The binder, a nanobody, covered a surface made mostly of β-strands and their adjoining loops, where valine and leucine side chains lay among arginines and acidic residues. That surface belonged to a bacterial protein, the MJ1316 RNA cyclic group end recognition domain-containing protein. Every complex described here was modeled, and every binding outcome was a prediction from those models, with nothing measured.

Target sequence: MIPIHELLNRIRWDKTYGDAEFVIGYYDRLEDRVLRVSFRELFFPEENHFSFQLVDANGELHDIPYHRVREVFRNGKLIWHREQSC

Starting nanobody: DVQLVESGGGLVQPGGSLRLSCAASGFTFSIFIMSWFRQAPGKEREFIGAISNNGKVLYYAVSEKGRFTISRDNSKNTLYLQMNSLRPEDTAVYYCAASKHKIVLVFPIDMDYWGQGTLVTVSS

Co-folded model of the target and the binder:
């Protein structure tokens, strides 16, 4: 299974592969569970190679480390996963 | 007790329009992100779109872009789905859902409250 950053870069930059509905499941420490969000809500600052960002409904910025990503779905199908935080 | 009650479903011809409503009670509607989902026969429940608590942040699934419009009226505790240019593949039970999360979540398992659904049938 490829590293998560390679997969996310493929989704971002490969227009044929990335022309689909992607859902990212990431572990949230405060809620102690995986949250599933659309890839389209994510921001990838160029200088940041270890996390991506998400803006919530209140306009607050959430910085999500790549190592918290647990699941990636493409058009509803699980295509990438890992079990990290026990 | 929390209740979400959808209405406005029915039989419509291809190319037609319907407006669905979701009446909410038993919680503070204005602080929840509201979403629409649908479930076609034999398929899993799928995300249609969501609208933030203040109505400023809207998110639509790519497949429904341009035909569906989500709105809400916090003074009436009501969520709306305007569906235009309906096609036979839009035939499904339509559900409203509420989430207390500040982030727009797109999986059914991540929703806190569900309505019972309203059937939309698109057939000539």
């Amino acid at each position: 299974m490829i590293p998560i950053h390679e997969l996310l870069n493929r989704i971002r930059w490969d227009k044929t592969y990335g022309d689909a509905e992607f859902v990212i499941g990431y572990y949230d420490r405060l809620e102690d569970r995986v949250l599933r969000v659309s890839f389209r809500e994510l921001f990838f600052p160029e200088e940041n190679h270890f996390s991506f960002q998400l803006v919530d409904a209140n306009g607050e910025l959430h910085d999500i480390p790549y190592h918290r990503v647990r699941e990636v779905f493409r058009n509803g199908k699980l295509i990438w996963h890992r079990e990290q935080s026990c | 007790d929390v209740q979400l009650v959808e209405s406005g479903g029915g039989l419509v011809q291809p190319g037609g329009s319907l407006r669905l409503s979701c009446a909410a009670s038993g919680f503070t509607f204005s602080i929840f992100i509201m979403s629409w989902f649908r479930q076609a026969p034999g398929k899993e429940r799928e995300f249609i779109g969501a609208i933030s608590n203040n109505g400023k942040v809207l998110y639509y699934a790519v497949s429904e872009k341009g035909r569906f419009t989500i709105s809400r009226d916090n003074s009436k505790n009501t969520l709306y789905l305007q569906m235009n240019s309906l096609r036979p593949e839009d035939t499904a039970v339509y559900y409203c859902a509420a989430s207390k999360h500040k982030i727009v979540l797109v999986f059914p398992i991540d929703m806190d409250y569900w309505g019972q659904g309203t059937l939309v049938t698109v057939s000539s």

Residues are numbered sequentially along each chain, not by an antibody scheme. Most of the starting contacts came from the binder's CDR3, with others from CDR1, CDR2 and the neighboring framework. Each change was made on the running best, initially the starting design.

The first trial was I103Y, at a CDR3 isoleucine that rested against the target's Leu54, Asp56 and His62. Predicted affinity fell sharply. The variant could not be placed on the target with confidence, but a reasonable inference was that a bulky, rigid ring did not fit where the isoleucine had.

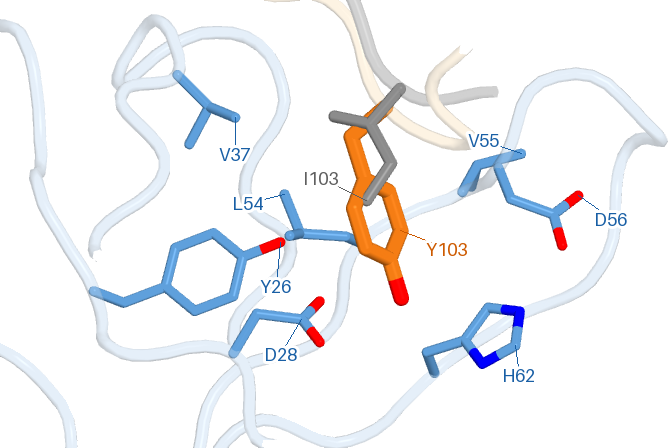
The I103Y change near target Leu54, Asp56 and His62, with the old side chain in gray, the new one in orange and target residues in blue. Throughout, dashed lines are the polar contacts of just the one model drawn; the text counts only contacts that most of the models share.

D110L replaced a CDR3 aspartate that formed salt bridges with target Arg33 and Arg36 and a hydrogen bond to the Arg36 backbone. Predicted binding was far weaker, and no reliable arrangement of the complex emerged. Leucine has roughly the shape of aspartate without its charge or hydrogen bonding, so the missing carboxylate was the likely cause.

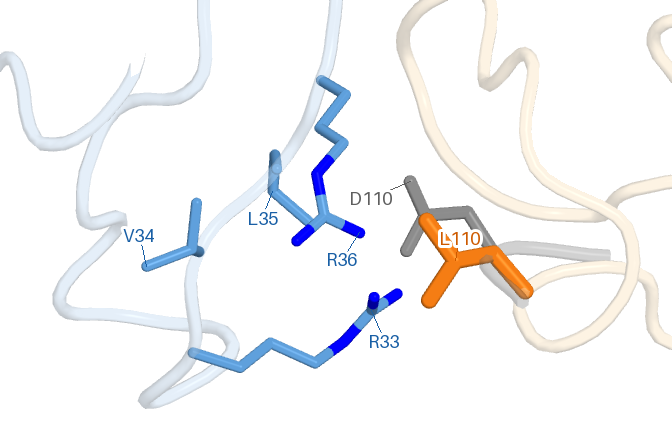
D110L beside target Arg33, Val34, Leu35 and Arg36.

D110E exchanged the same aspartate, the partner of target Arg33 and Arg36, for glutamate. It scored far below the starting design, with its position on the target uncertain. Since the charge was preserved, the extra methylene may have carried the carboxylate out of register with its partners.

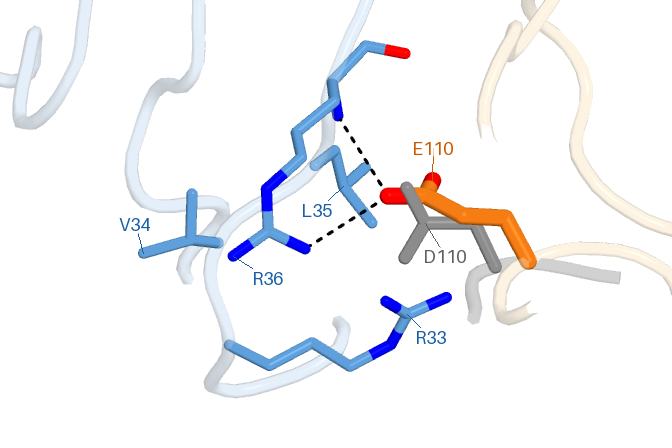
D110E with the target stretch from Arg33 to Arg36.

Next came V106T. This CDR3 valine lay against target Val23 and Val37, and its main chain was hydrogen-bonded to that of target Arg36. Predicted affinity was much lower, and the model gave no trustworthy contacts. Threonine is nearly the same size as valine, which suggested a cost for putting a hydroxyl among nonpolar neighbors.

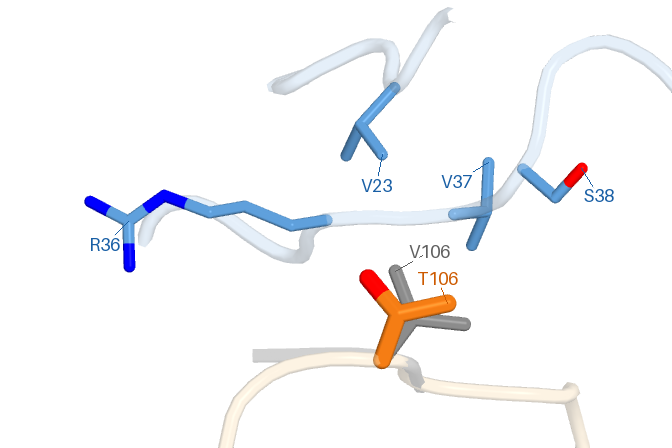
V106T among target Val23, Arg36, Val37 and Ser38.

V106Y put tyrosine in place of that valine, against target Val23 and Val37. The change was predicted to diminish binding greatly. No dependable pose was found, though a ring this large could plausibly have pushed the loop away and broken its main-chain pairing with target Arg36.

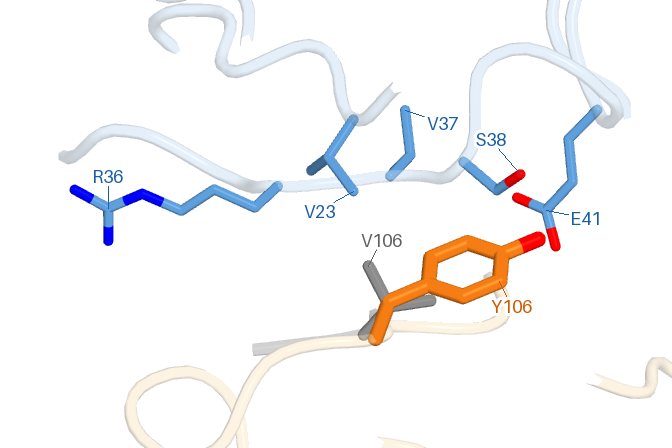
V106Y laid onto the earlier design's pose, near target Val23, Arg36, Val37 and Glu41.

In L105K, lysine replaced the neighboring CDR3 leucine, which touched target Leu35. Predicted affinity dropped steeply, and the binding geometry was left unresolved. The change probably gave up a hydrophobic contact while bringing positive charge toward target Arg33 and Arg36.

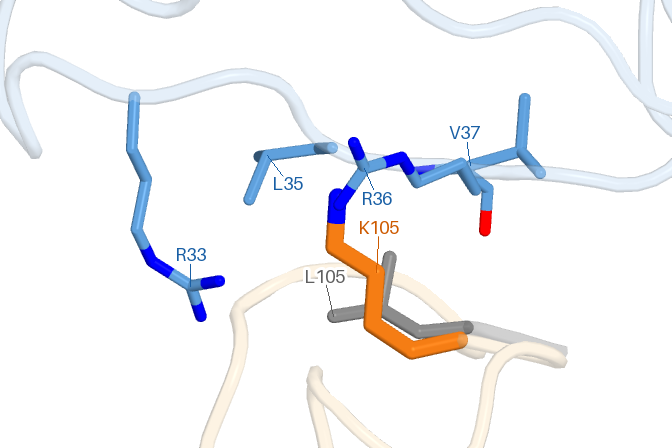
L105K overlaid on the earlier pose, with target Arg33, Leu35, Arg36 and Val37.

F107T altered the CDR3 phenylalanine that sat against target Val23, Arg36 and Phe73. Predicted binding was weaker, although the loss was smaller than in the preceding trials. The new contacts could not be read reliably, but threonine was presumably too short and polar to cover that patch.

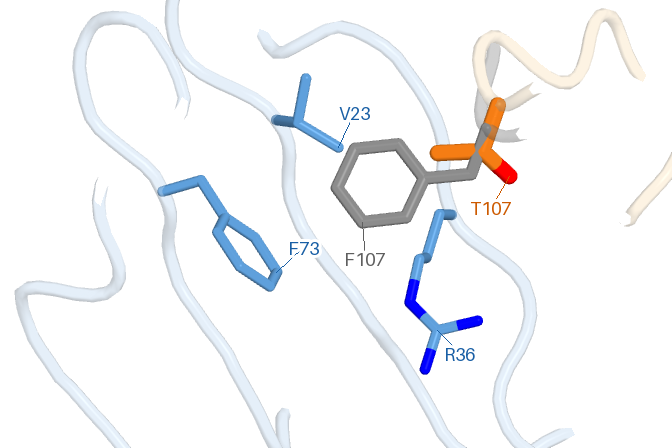
F107T facing target Val23, Arg36 and Phe73.

With D110T, the run returned to the binder aspartate that bridged target Arg33 and Arg36. The variant scored far below the starting design and had no well-defined placement. A hydroxyl can form hydrogen bonds, but it apparently could not stand in for a negative charge beside these arginines.

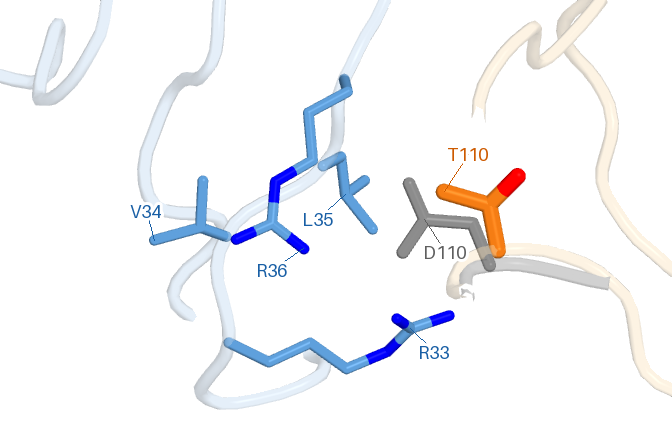
D110T superimposed on the earlier pose, next to target Arg33 through Arg36.

K56R changed a CDR2 lysine that had no consistent contact with the target. Predicted affinity rose, and this design became the running best. The new Arg56 formed a salt bridge with target Glu41, while binder Val62 lost its contact with target Glu21. Both side chains are positive, so the gain probably came from arginine's longer reach and its flat guanidinium group, which pairs well with a carboxylate.

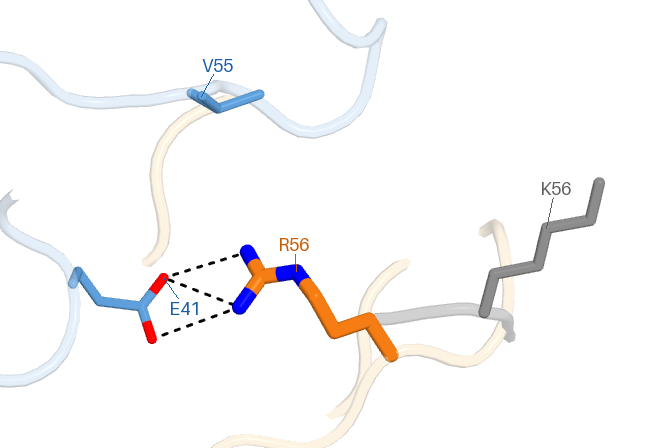
K56R with target Glu41 and Val55.

On the design carrying K56R, N53R replaced a CDR2 asparagine that only grazed target Ala57. Predicted binding was much weaker, with no convincing model of the complex. So faint an original contact did not explain the loss, though there may have been no room for arginine.

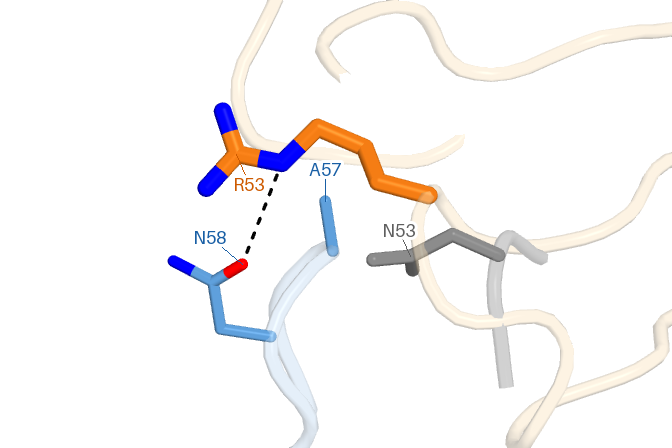
N53R near target Ala57 and Asn58.

H101K involved a CDR3 histidine that, in the running best, leaned on target Glu31 and formed a hydrogen bond with it. Predicted affinity fell a long way, and the variant's pose was uncertain. Lysine might have been expected to pair with the glutamate, but its length, or repulsion from nearby target Arg33, may have outweighed any attraction.

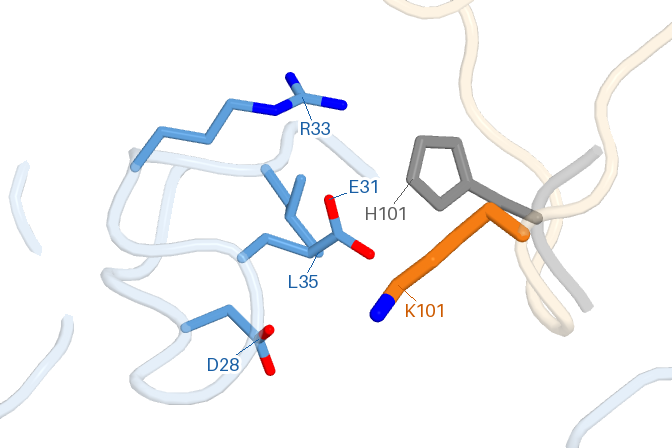
H101K among target Asp28, Glu31, Arg33 and Leu35.

Y59R replaced a CDR2 tyrosine whose contact at this stage was a backbone hydrogen bond to target Arg40. It scored far below the running best and could not be positioned reliably. A backbone bond need not depend on the side chain, so that contact offered little explanation. Losing the ring's support or adding positive charge near target Arg40 were both possibilities.

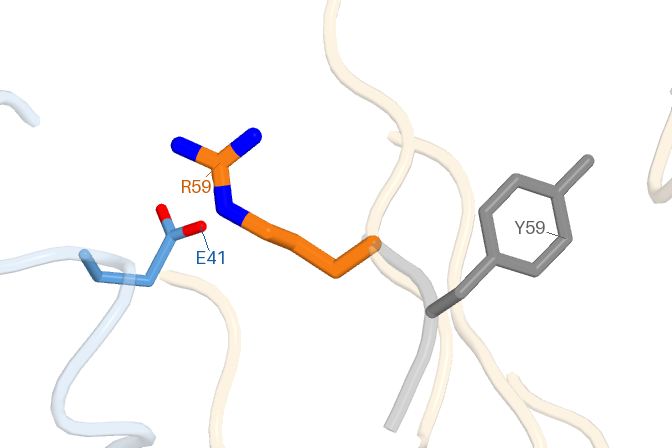
Y59R laid onto the earlier pose, with target Glu41.

D110N converted the binder's Asp110, whose salt bridge in the running best was with target Arg33, to its amide. Predicted affinity was far lower, and the modeled interface was too uncertain to interpret. Asparagine kept the size without the charge, whereas glutamate had kept the charge without the size. Together with leucine and threonine, they suggested that this position needed both.

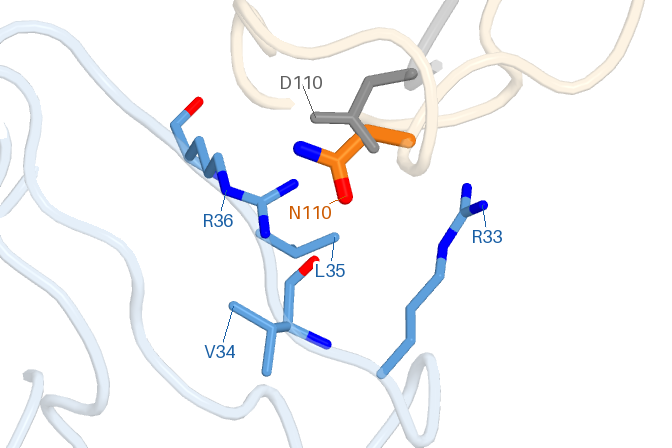
D110N alongside target Arg33, Val34, Leu35 and Arg36.

F107M put methionine in place of the binder phenylalanine that contacted target Val23, Arg36 and Phe73. The change was predicted to boost binding and was carried forward, making K56R+F107M the running best. Met107 kept the same partners. Elsewhere, binder Ile109 came against target Arg36, binder Asp110 regained its hydrogen bond to the Arg36 backbone, and binder Tyr60 recovered a backbone hydrogen bond to target Arg40. Unlike threonine, methionine is long and nonpolar enough to cover the patch, and its flexibility may have let the binder settle more closely than the ring had.

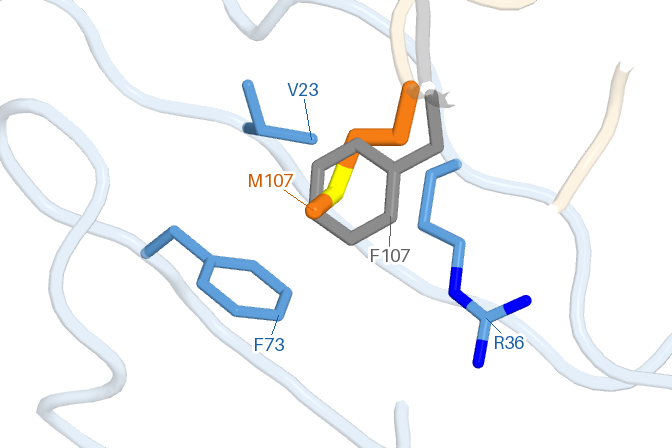
F107M against target Val23, Arg36 and Phe73.

H101F replaced the binder histidine that now touched target Leu35 while still hydrogen-bonding to target Glu31. Predicted binding was weaker than for the running best. Phe101 rested against both residues but could not make the hydrogen bond, and the packing apparently did not make up for it.

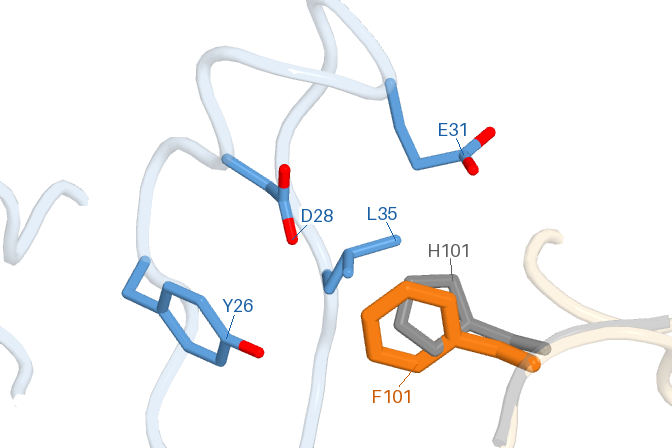
H101F with target Tyr26, Asp28, Glu31 and Leu35.

I103P introduced proline at the CDR3 isoleucine lying against target Leu54, Asp56 and His62. Predicted affinity fell heavily. Of those partners Pro103 kept only Leu54, although binder Ile33 picked up a contact with target Ala57. Proline probably filled too little of the site and may also have constrained the loop. Taken with the tyrosine result, this pointed to a site closely matched to isoleucine.

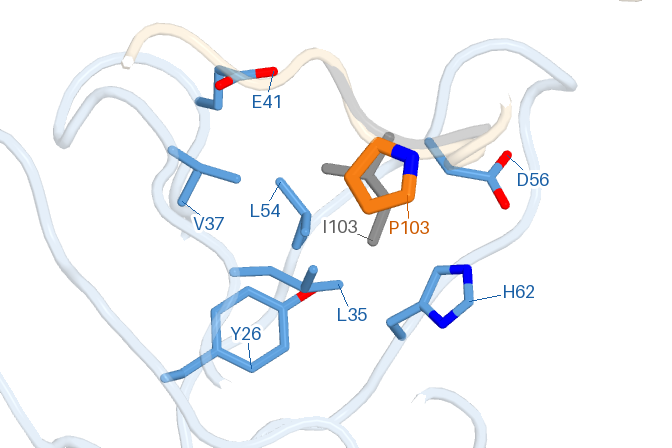
I103P near target Leu35, Val37, Leu54, Asp56 and His62.

V104E changed a CDR3 valine that made only glancing contact with target Arg36, Val37 and Glu41. The variant scored far below the running best, and no credible bound arrangement was obtained. A carboxylate close to target Glu41 could have been repelled, or the valine may have helped to hold the loop in shape.

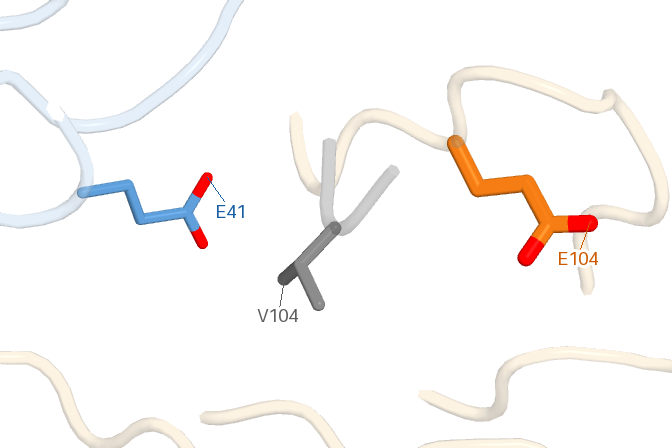
V104E overlaid on the earlier pose, beside target Glu41.

H101S placed serine at the binder histidine that bonded to target Glu31 and touched target Leu35. Predicted affinity was higher, and the change was kept. Ser101 preserved the hydrogen bond to Glu31, while binder Ile103 gained a contact with target Leu35 and binder Ile33 one with target Ala57. Set beside lysine and phenylalanine, serine suggested that a compact, neutral hydrogen-bonding group suited this position, perhaps because it left its neighbors room to pack.

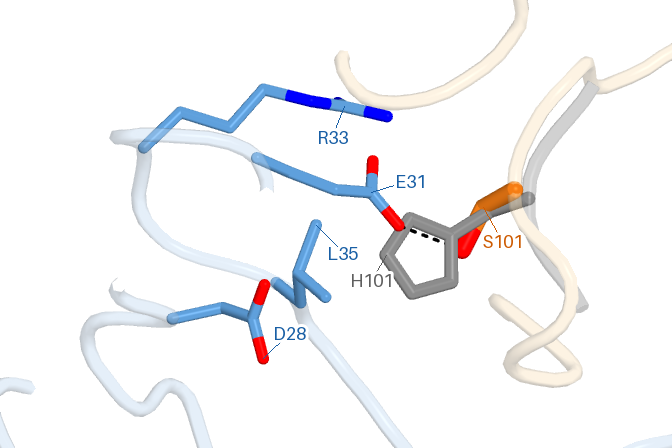
H101S among target Asp28, Glu31, Arg33 and Leu35.

The best design overall was K56R+F107M+H101S. Its predicted binding was far stronger than that of the starting nanobody, and its interface was modeled with confidence.

Final sequence: DVQLVESGGGLVQPGGSLRLSCAASGFTFSIFIMSWFRQAPGKEREFIGAISNNGRVLYYAVSEKGRFTISRDNSKNTLYLQMNSLRPEDTAVYYCAASKSKIVLVMPIDMDYWGQGTLVTVSS

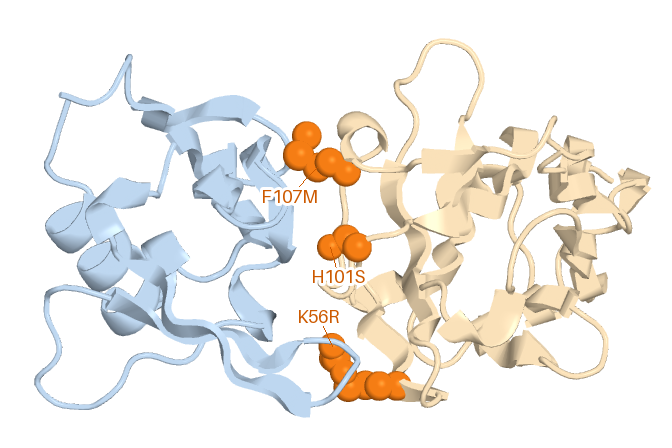
The whole final complex, with the target in pale blue, the binder in pale orange and the side chains changed by K56R+F107M+H101S as orange spheres.

Taken together, the predictions favored a CDR3 that laid closely fitting nonpolar side chains across the target's strands. Binder Ile103 covered target Leu35, Leu54, Asp56 and His62, binder Leu105 met target Leu35, and binder Val106 sat against target Val23, Val37 and Ser38. At binder position 107, a long, flexible nonpolar side chain did best against target Val23, Arg36 and Phe73. Main-chain hydrogen bonds, from binder Lys102 to target Ala57 and from binder Val106 to target Arg36, appeared to hold this loop in register.

Around that core, the models preferred polar groups of the appropriate length: aspartate at binder position 110 for target Arg33 and Arg36, arginine at 56 for target Glu41, and a small hydrogen-bonding residue such as serine at 101 for target Glu31. They disfavored every replacement tried for binder Asp110, as well as tyrosine at 103 or 106, proline at 103, threonine at 106 or 107, and phenylalanine at 101. The charges introduced at binder positions 53, 59, 101, 104 and 105 were all predicted to be very costly, even where the original residue had scarcely reached the target.